Side-chain swaps in a nanobody against a Xanthobacter cupin protein

A tryptophan lay among tyrosines, glutamates and a lysine on the strands of the target, an (S)-ureidoglycine aminohydrolase cupin domain-containing protein from Xanthobacter. A nanobody reached toward it with its CDR3 loop. The structures and binding effects described here may be plausible, but all were computed rather than measured.

Target sequence: MMPMRHRIREAAMTVRSIRFDPRPAVEAASSTTVHEWYQDRTGAFSAGFWASHPCEIAVTYEEDEFCVLIEGTVELTDASGHTETYEAGASFLIPSGFTGTWKSVTAVRKFYVVHLPKAPAAQTSTG

Starting nanobody: DVQLVESGGGLVQPGGSLRLSCAASGRDFSRDDYGWFRQAPGKAREFVVAISWSGIIVDAVSLEGRFTISRDNAKNTVYLQINSLRPEDTAVYYCASNVSSGGMTSHQLLALDYWGQGTLVTVSS

Backbone model:
Amino acid sequence: MMPMRHRIREAAMTVRSIRFDPRPAVEAASSTTVHEWYQDRTGAFSAGFWASHPCEIAVTYEEDEFCVLIEGTVELTDASGHTETYEAGASFLIPSGFTGTWKSVTAVRKFYVVHLPKAPAAQTSTG
Amino acid sequence: DVQLVESGGGLVQPGGSLRLSCAASGRDFSRDDYGWFRQAPGKAREFVVAISWSGIIVDAVSLEGRFTISRDNAKNTVYLQINSLRPEDTAVYYCASNVSSGGMTSHQLLALDYWGQGTLVTVSS
Repeated sequence: MMPMRHRIREAAMTVRSIRFDPRPAVEAASSTTVHEWYQDRTGAFSAGFWASHPCEIAVTYEEDEFCVLIEGTVELTDASGHTETYEAGASFLIPSGFTGTWKSVTAVRKFYVVHLPKAPAAQTSTG
Repeated sequence: DVQLVESGGGLVQPGGSLRLSCAASGRDFSRDDYGWFRQAPGKAREFVVAISWSGIIVDAVSLEGRFTISRDNAKNTVYLQINSLRPEDTAVYYCASNVSSGGMTSHQLLALDYWGQGTLVTVSS
């Protein structure tokens, strides 16, 4: 079974620019694919490609995510019920605190850049 | 290596409720992401709901909020609460996980790499 996630995490001895190679559309009809080409040492900053078959998911973002839609059509609905429709070529940002739905109306492929602040250890106060 | 063992499946009546459990071992549970998927006979495997190590939840809108994920870090266990069961919810339910490296976004929770053997839920008609 082909893995759904690919990462490049070890740095070379020399700090060098990194070429991203856009991957083909989602492999196998049943999967979502992530090809993450860069992640910093903390995991707070990452970039790569994401692809999915048609789907609709409810999301809550703690991250800021910049997107360029490469293929397909997306409907992004916020907490007020307002929907923006994005098509191939569109650039948009989903800011931290966003709550709503992401609908891949068709099969979708996007370039993404994510900033997620370093998470403190999740601690409950019930000792 | 992560090992995932689902339990709690069985026969239930329409309108009923069921709680599935997924016991995880082999890694630091509190740092990993978890999700539930299901596969009905003759159908493709379907995303249900996922929870990140930091508590971000992503769920499939088509399931109308009837499926609630939770995690108990003290017991290394992930739960799926299924309410208002319908015959179309009949499926093998799989627990899945991924090694968190930080930076796991809401969309990446749909691409989990490790899978349990599944537990069968049958909703009688």

Numbering runs sequentially along each chain, without an antibody scheme. Each round altered the best design so far, called the parent sequence.

Round 1 combined G103V and H107Y in CDR3. G103 had shared a backbone hydrogen bond with target G43, while H107 lay against target W50 and W102 and hydrogen-bonded to Y61 and K110. Predicted affinity fell steeply. No reliable binding geometry emerged, and neither swap could be blamed alone.

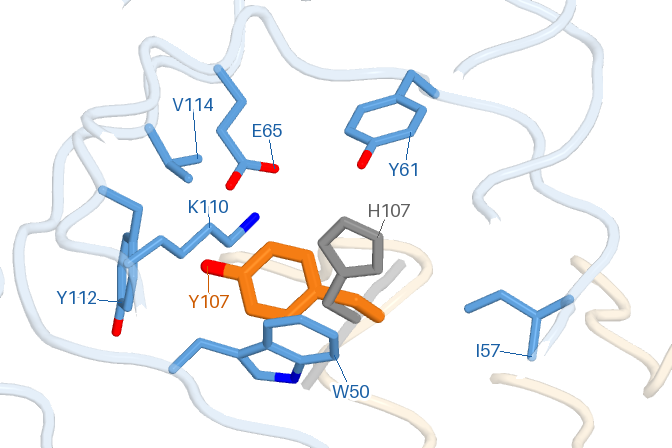
H107Y, with the old side chain gray, the new one orange, and target residues including W50, Y61 and K110 blue. Dashes in these pictures mark polar contacts in a single prediction; the text goes by what most predictions agree on, which may be fewer bonds.

Round 2 tried Q108H in CDR3, where the glutamine had touched target R5 and V34 and hydrogen-bonded to E36 and Y112. Predicted affinity held level, and the parent sequence stayed. Histidine met target W50 and Y112 and bonded to E65, but backbone bonds to target Q39 and W50 disappeared elsewhere, suggesting an even trade.

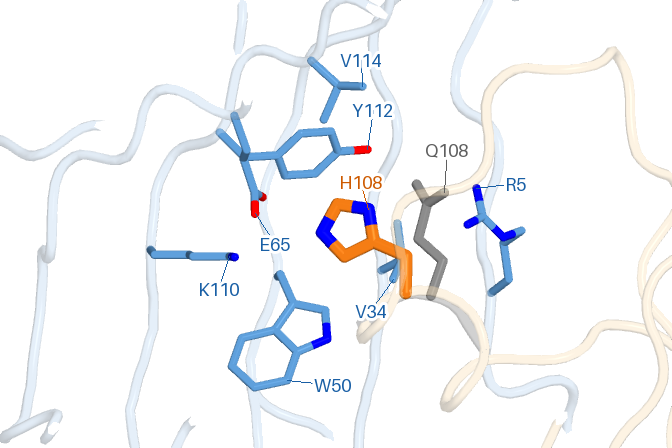
Q108H with target V34, W50, E65 and Y112.

Round 3 paired G103T, at the glycine bonded to target G43, with S106K. In CDR3, S106 had rested on target V59 and Y61 and hydrogen-bonded to T60 and E63. The pair was expected to reduce affinity greatly. The complex could not be modelled with confidence; perhaps one or both larger side chains lacked room.

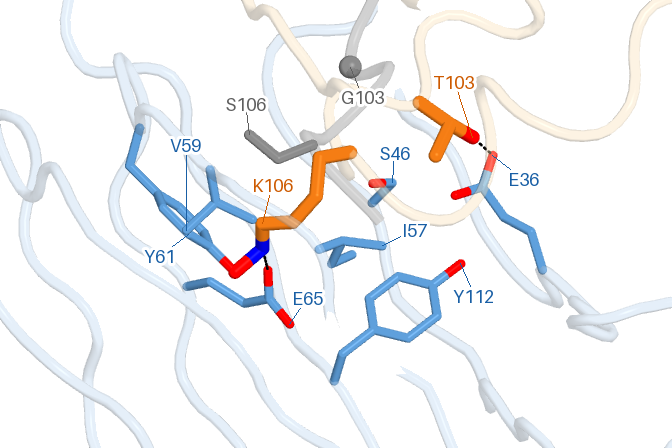
S106K and G103T with target S46, V59 and Y61.

Round 4 made I56G in CDR2, where the isoleucine had leaned on target E62. Predicted affinity fell. Glycine scarcely reached E62, and a new bond from binder R31 to the backbone of target A121 apparently could not replace the lost packing.

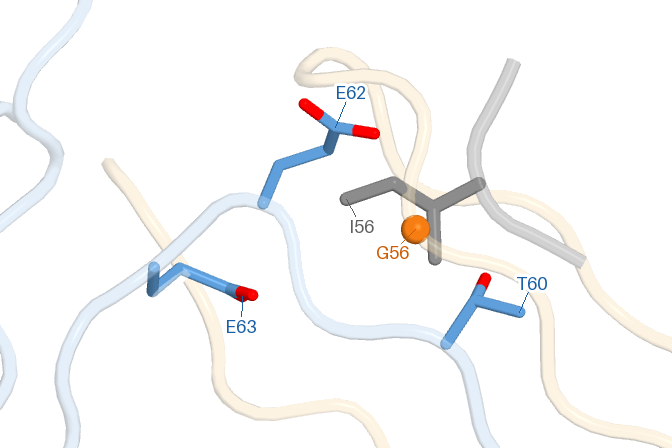
I56G with target T60, E62 and E63.

Round 5 brought S106R and L110M into CDR3. The serine had sat against target V59 and Y61, the leucine against target T32 and I57. A large fall in predicted affinity followed, with no dependable placement of the nanobody. As with lysine, a long cationic side chain at 106 was a plausible but unisolated cause.

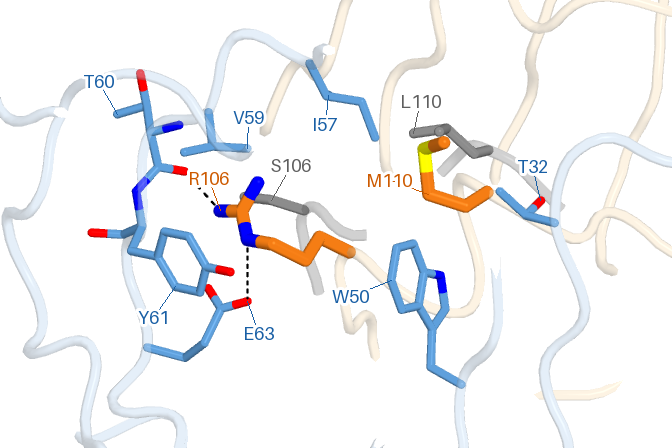
S106R and L110M with target T32, I57, V59 and Y61.

Round 6 tested M104K in CDR3, where the methionine had lain against target R5. Predicted affinity rose, and the swap joined the parent sequence. Lysine only grazed target E36, and binder G102 lost its bond to target Q39. Attraction to the acidic E36 may have helped, but the contacts did not clearly explain the gain.

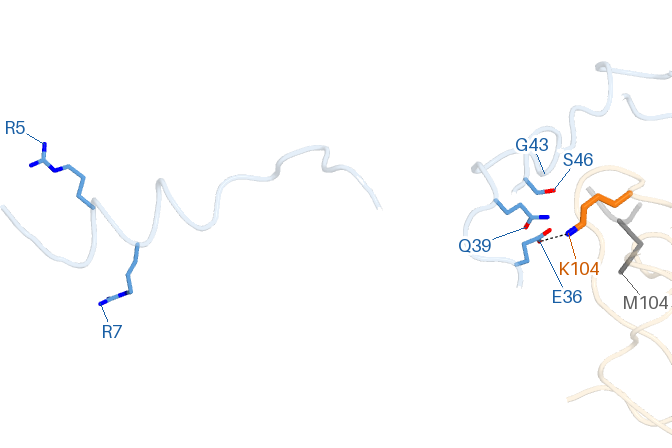
M104K with target R5, E36 and Q39.

Round 7 took H107Y alone, replacing the histidine that bonded to target Y61 and K110. Predicted affinity fell sharply. Tyrosine kept the backbone bond to target W50 and touched W50, E65 and Y112, but lost Y61, K110 and W102; binder I56 also left target T60. The larger ring probably could not fit the histidine's polar network, which may also account for round 1.

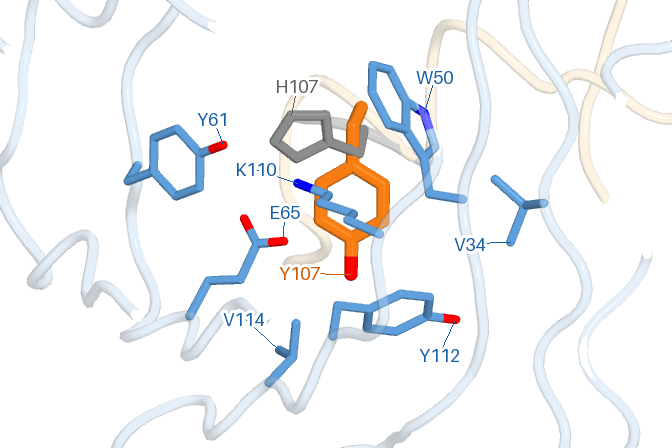
H107Y with target W50, Y61, E65, K110 and Y112.

Round 8 applied S106R and L110M to the parent sequence now carrying K104. Here S106 had touched target Y61 and bonded to E63, while L110 still met target T32 and I57. The swaps were again expected to reduce affinity severely. No trustworthy complex appeared, so K104 evidently offered no rescue.

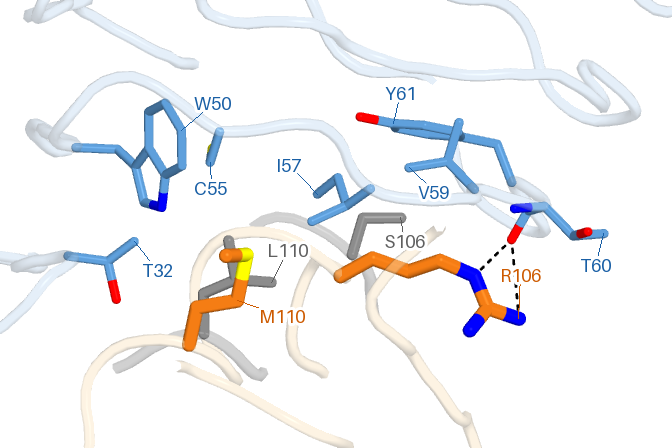
L110M and S106R with target T32, I57, T60 and Y61.

Round 9 revisited Q108H, with the glutamine hydrogen-bonded to target E36 and Y112. Predicted affinity was essentially unchanged, and the swap was left behind. Histidine contacted target W50 and Y112 and bonded to E65, while binder K104 and T105 picked up contacts. One set of polar partners again seemed as good as the other.

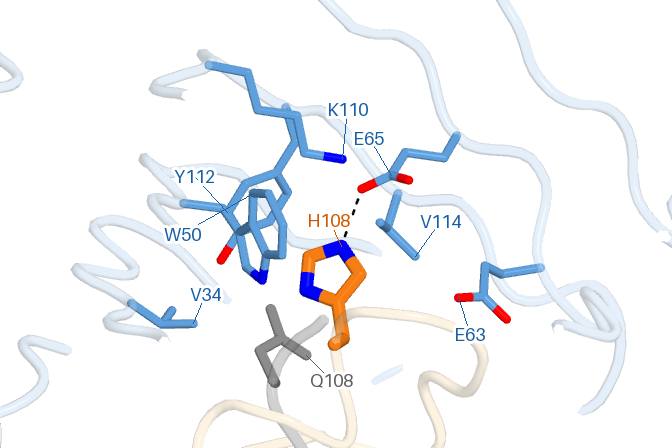
Q108H with target W50, E65 and Y112.

Round 10 introduced S54N in CDR2, where the serine had hydrogen-bonded to target E62. This was expected to reduce affinity. Asparagine found no lasting partner, and the nanobody shifted. New contacts from binder W53 to target P120 and from binder G102 to target Q39 apparently did not compensate.

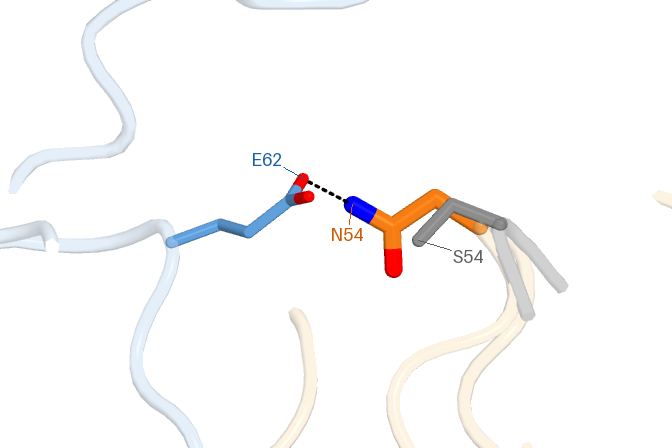
S54N with target E62.

Round 11 made T105R in CDR3, where the threonine had only brushed target E63. Predicted affinity fell. Arginine settled against E63, a seemingly favorable pairing, so the contacts left the loss unexplained.

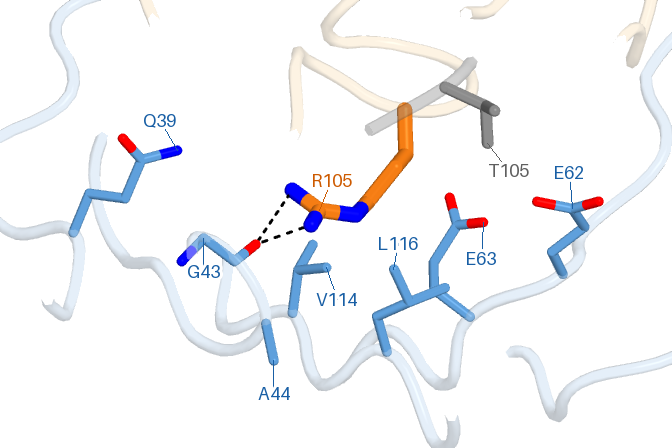
T105R with target E62, E63 and V114.

Round 12 combined S106P and H107Q. The serine had contacted target Y61 and E63, and the histidine target W50, W102, Y61 and K110. Predicted affinity rose, and both swaps were carried forward. Proline rested on target V59 and Y61, while glutamine kept both tryptophan contacts and the bonds to W50, Y61 and K110. Binder G103 regained its bond to target G43, and binder T105 met target Y112. Proline may have stiffened the loop while glutamine preserved the polar network, but their shares could not be separated.

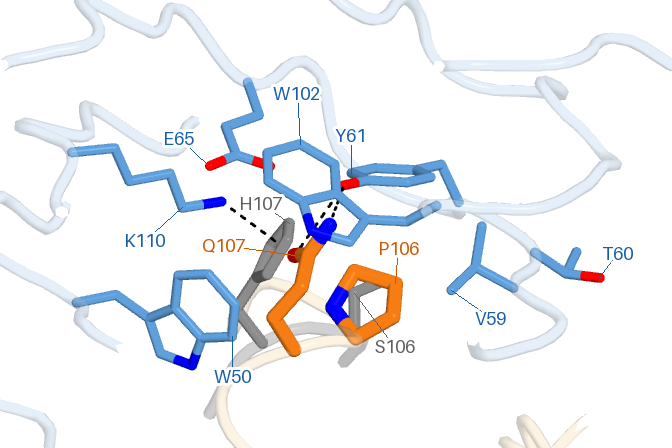
H107Q and S106P with target W50, V59, Y61, W102 and K110.

Round 13 joined G103V with T105S. The glycine had made only its backbone bond to target G43, and the threonine now lay against target E65 and Y112. The pair was expected to enhance affinity and entered the parent sequence. Valine kept that bond, added backbone bonds to target Q39 and S46, and nestled among G43, A44, F45, E63, V114 and L116. Serine made only glancing contacts. Covering this largely nonpolar patch probably helped, and the smaller serine may have made room, though neither swap was tested alone.

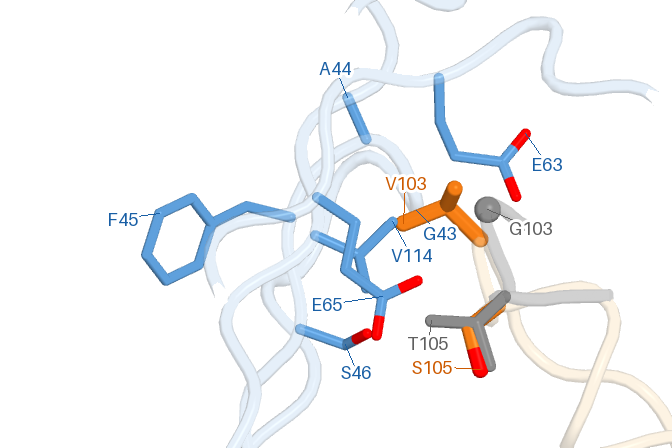
G103V and T105S with target G43, F45, S46, E63 and V114.

Round 14 tried D28S in CDR1 with N98E in CDR3; neither original residue had a persistent target contact. Predicted affinity stayed about the same, and neither swap was kept. S28 remained uninvolved, while E98 touched target R5 and formed a salt bridge with R7. Binder Q108 bonded to target R5, but binder K104 also came close to that arginine, and their repulsion may have offset the gains.

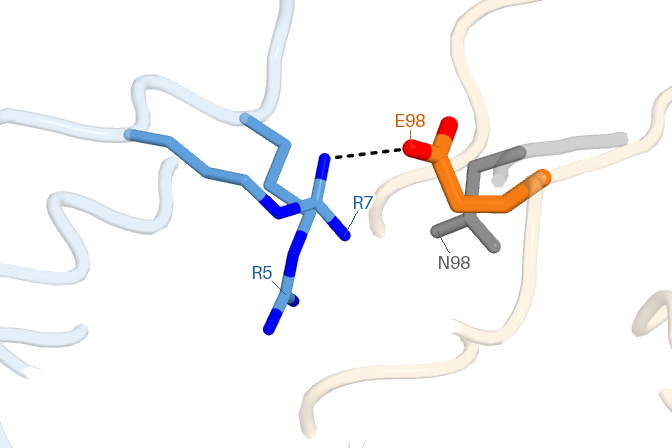
N98E with target R5 and R7.

Round 15 tested D28S alone, at an aspartate with no regular target partner. No real change in predicted affinity resulted, and the parent sequence stood. Serine found no partner either, consistent with a position outside the interface.

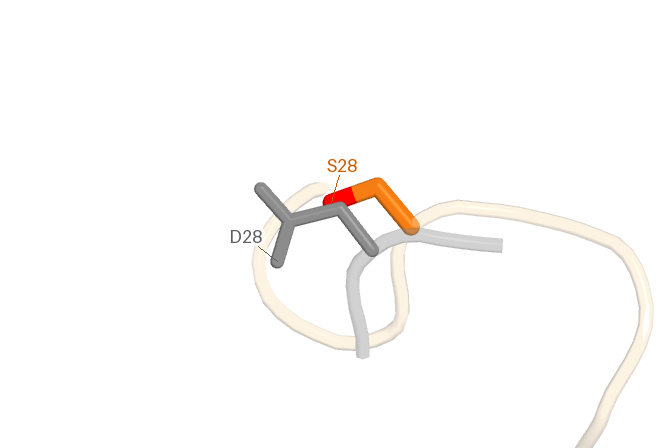
D28S, with no target residue near enough to draw.

The best design came from round 13 and carried G103V, M104K, T105S, S106P and H107Q. Its predicted affinity was far above that of the start, and its interface was modelled with confidence.

Final nanobody: DVQLVESGGGLVQPGGSLRLSCAASGRDFSRDDYGWFRQAPGKAREFVVAISWSGIIVDAVSLEGRFTISRDNAKNTVYLQINSLRPEDTAVYYCASNVSSGVKSPQQLLALDYWGQGTLVTVSS

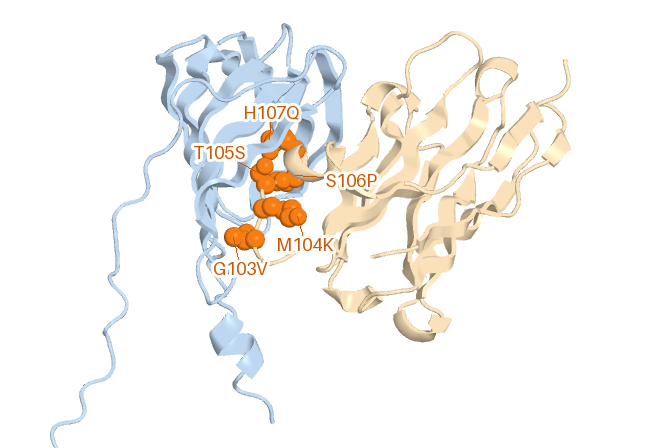
The final complex, with the target pale blue, the binder pale orange and the changed side chains as orange spheres.

The predictions favored a CDR3 with a compact residue at 106 against target V59 and Y61, and glutamine or histidine at 107, lying beside target W50 and bonding to Y61 and K110. They favored lysine at 104, and valine at 103 on the patch around target F45 and V114, at least alongside S105, P106 and Q107. Position 108 accepted glutamine or histidine. Binder F47, V58, V61 and L110 supplied hydrophobic cover for target I57, while binder D59 and V61 made backbone bonds with that strand, though none of these was varied alone. Near target E62, isoleucine at 56 and serine at 54 were preferred to glycine and asparagine, respectively. The predictions argued against tyrosine at 107, arginine at 105 and, from paired swaps only, long cationic side chains at 106.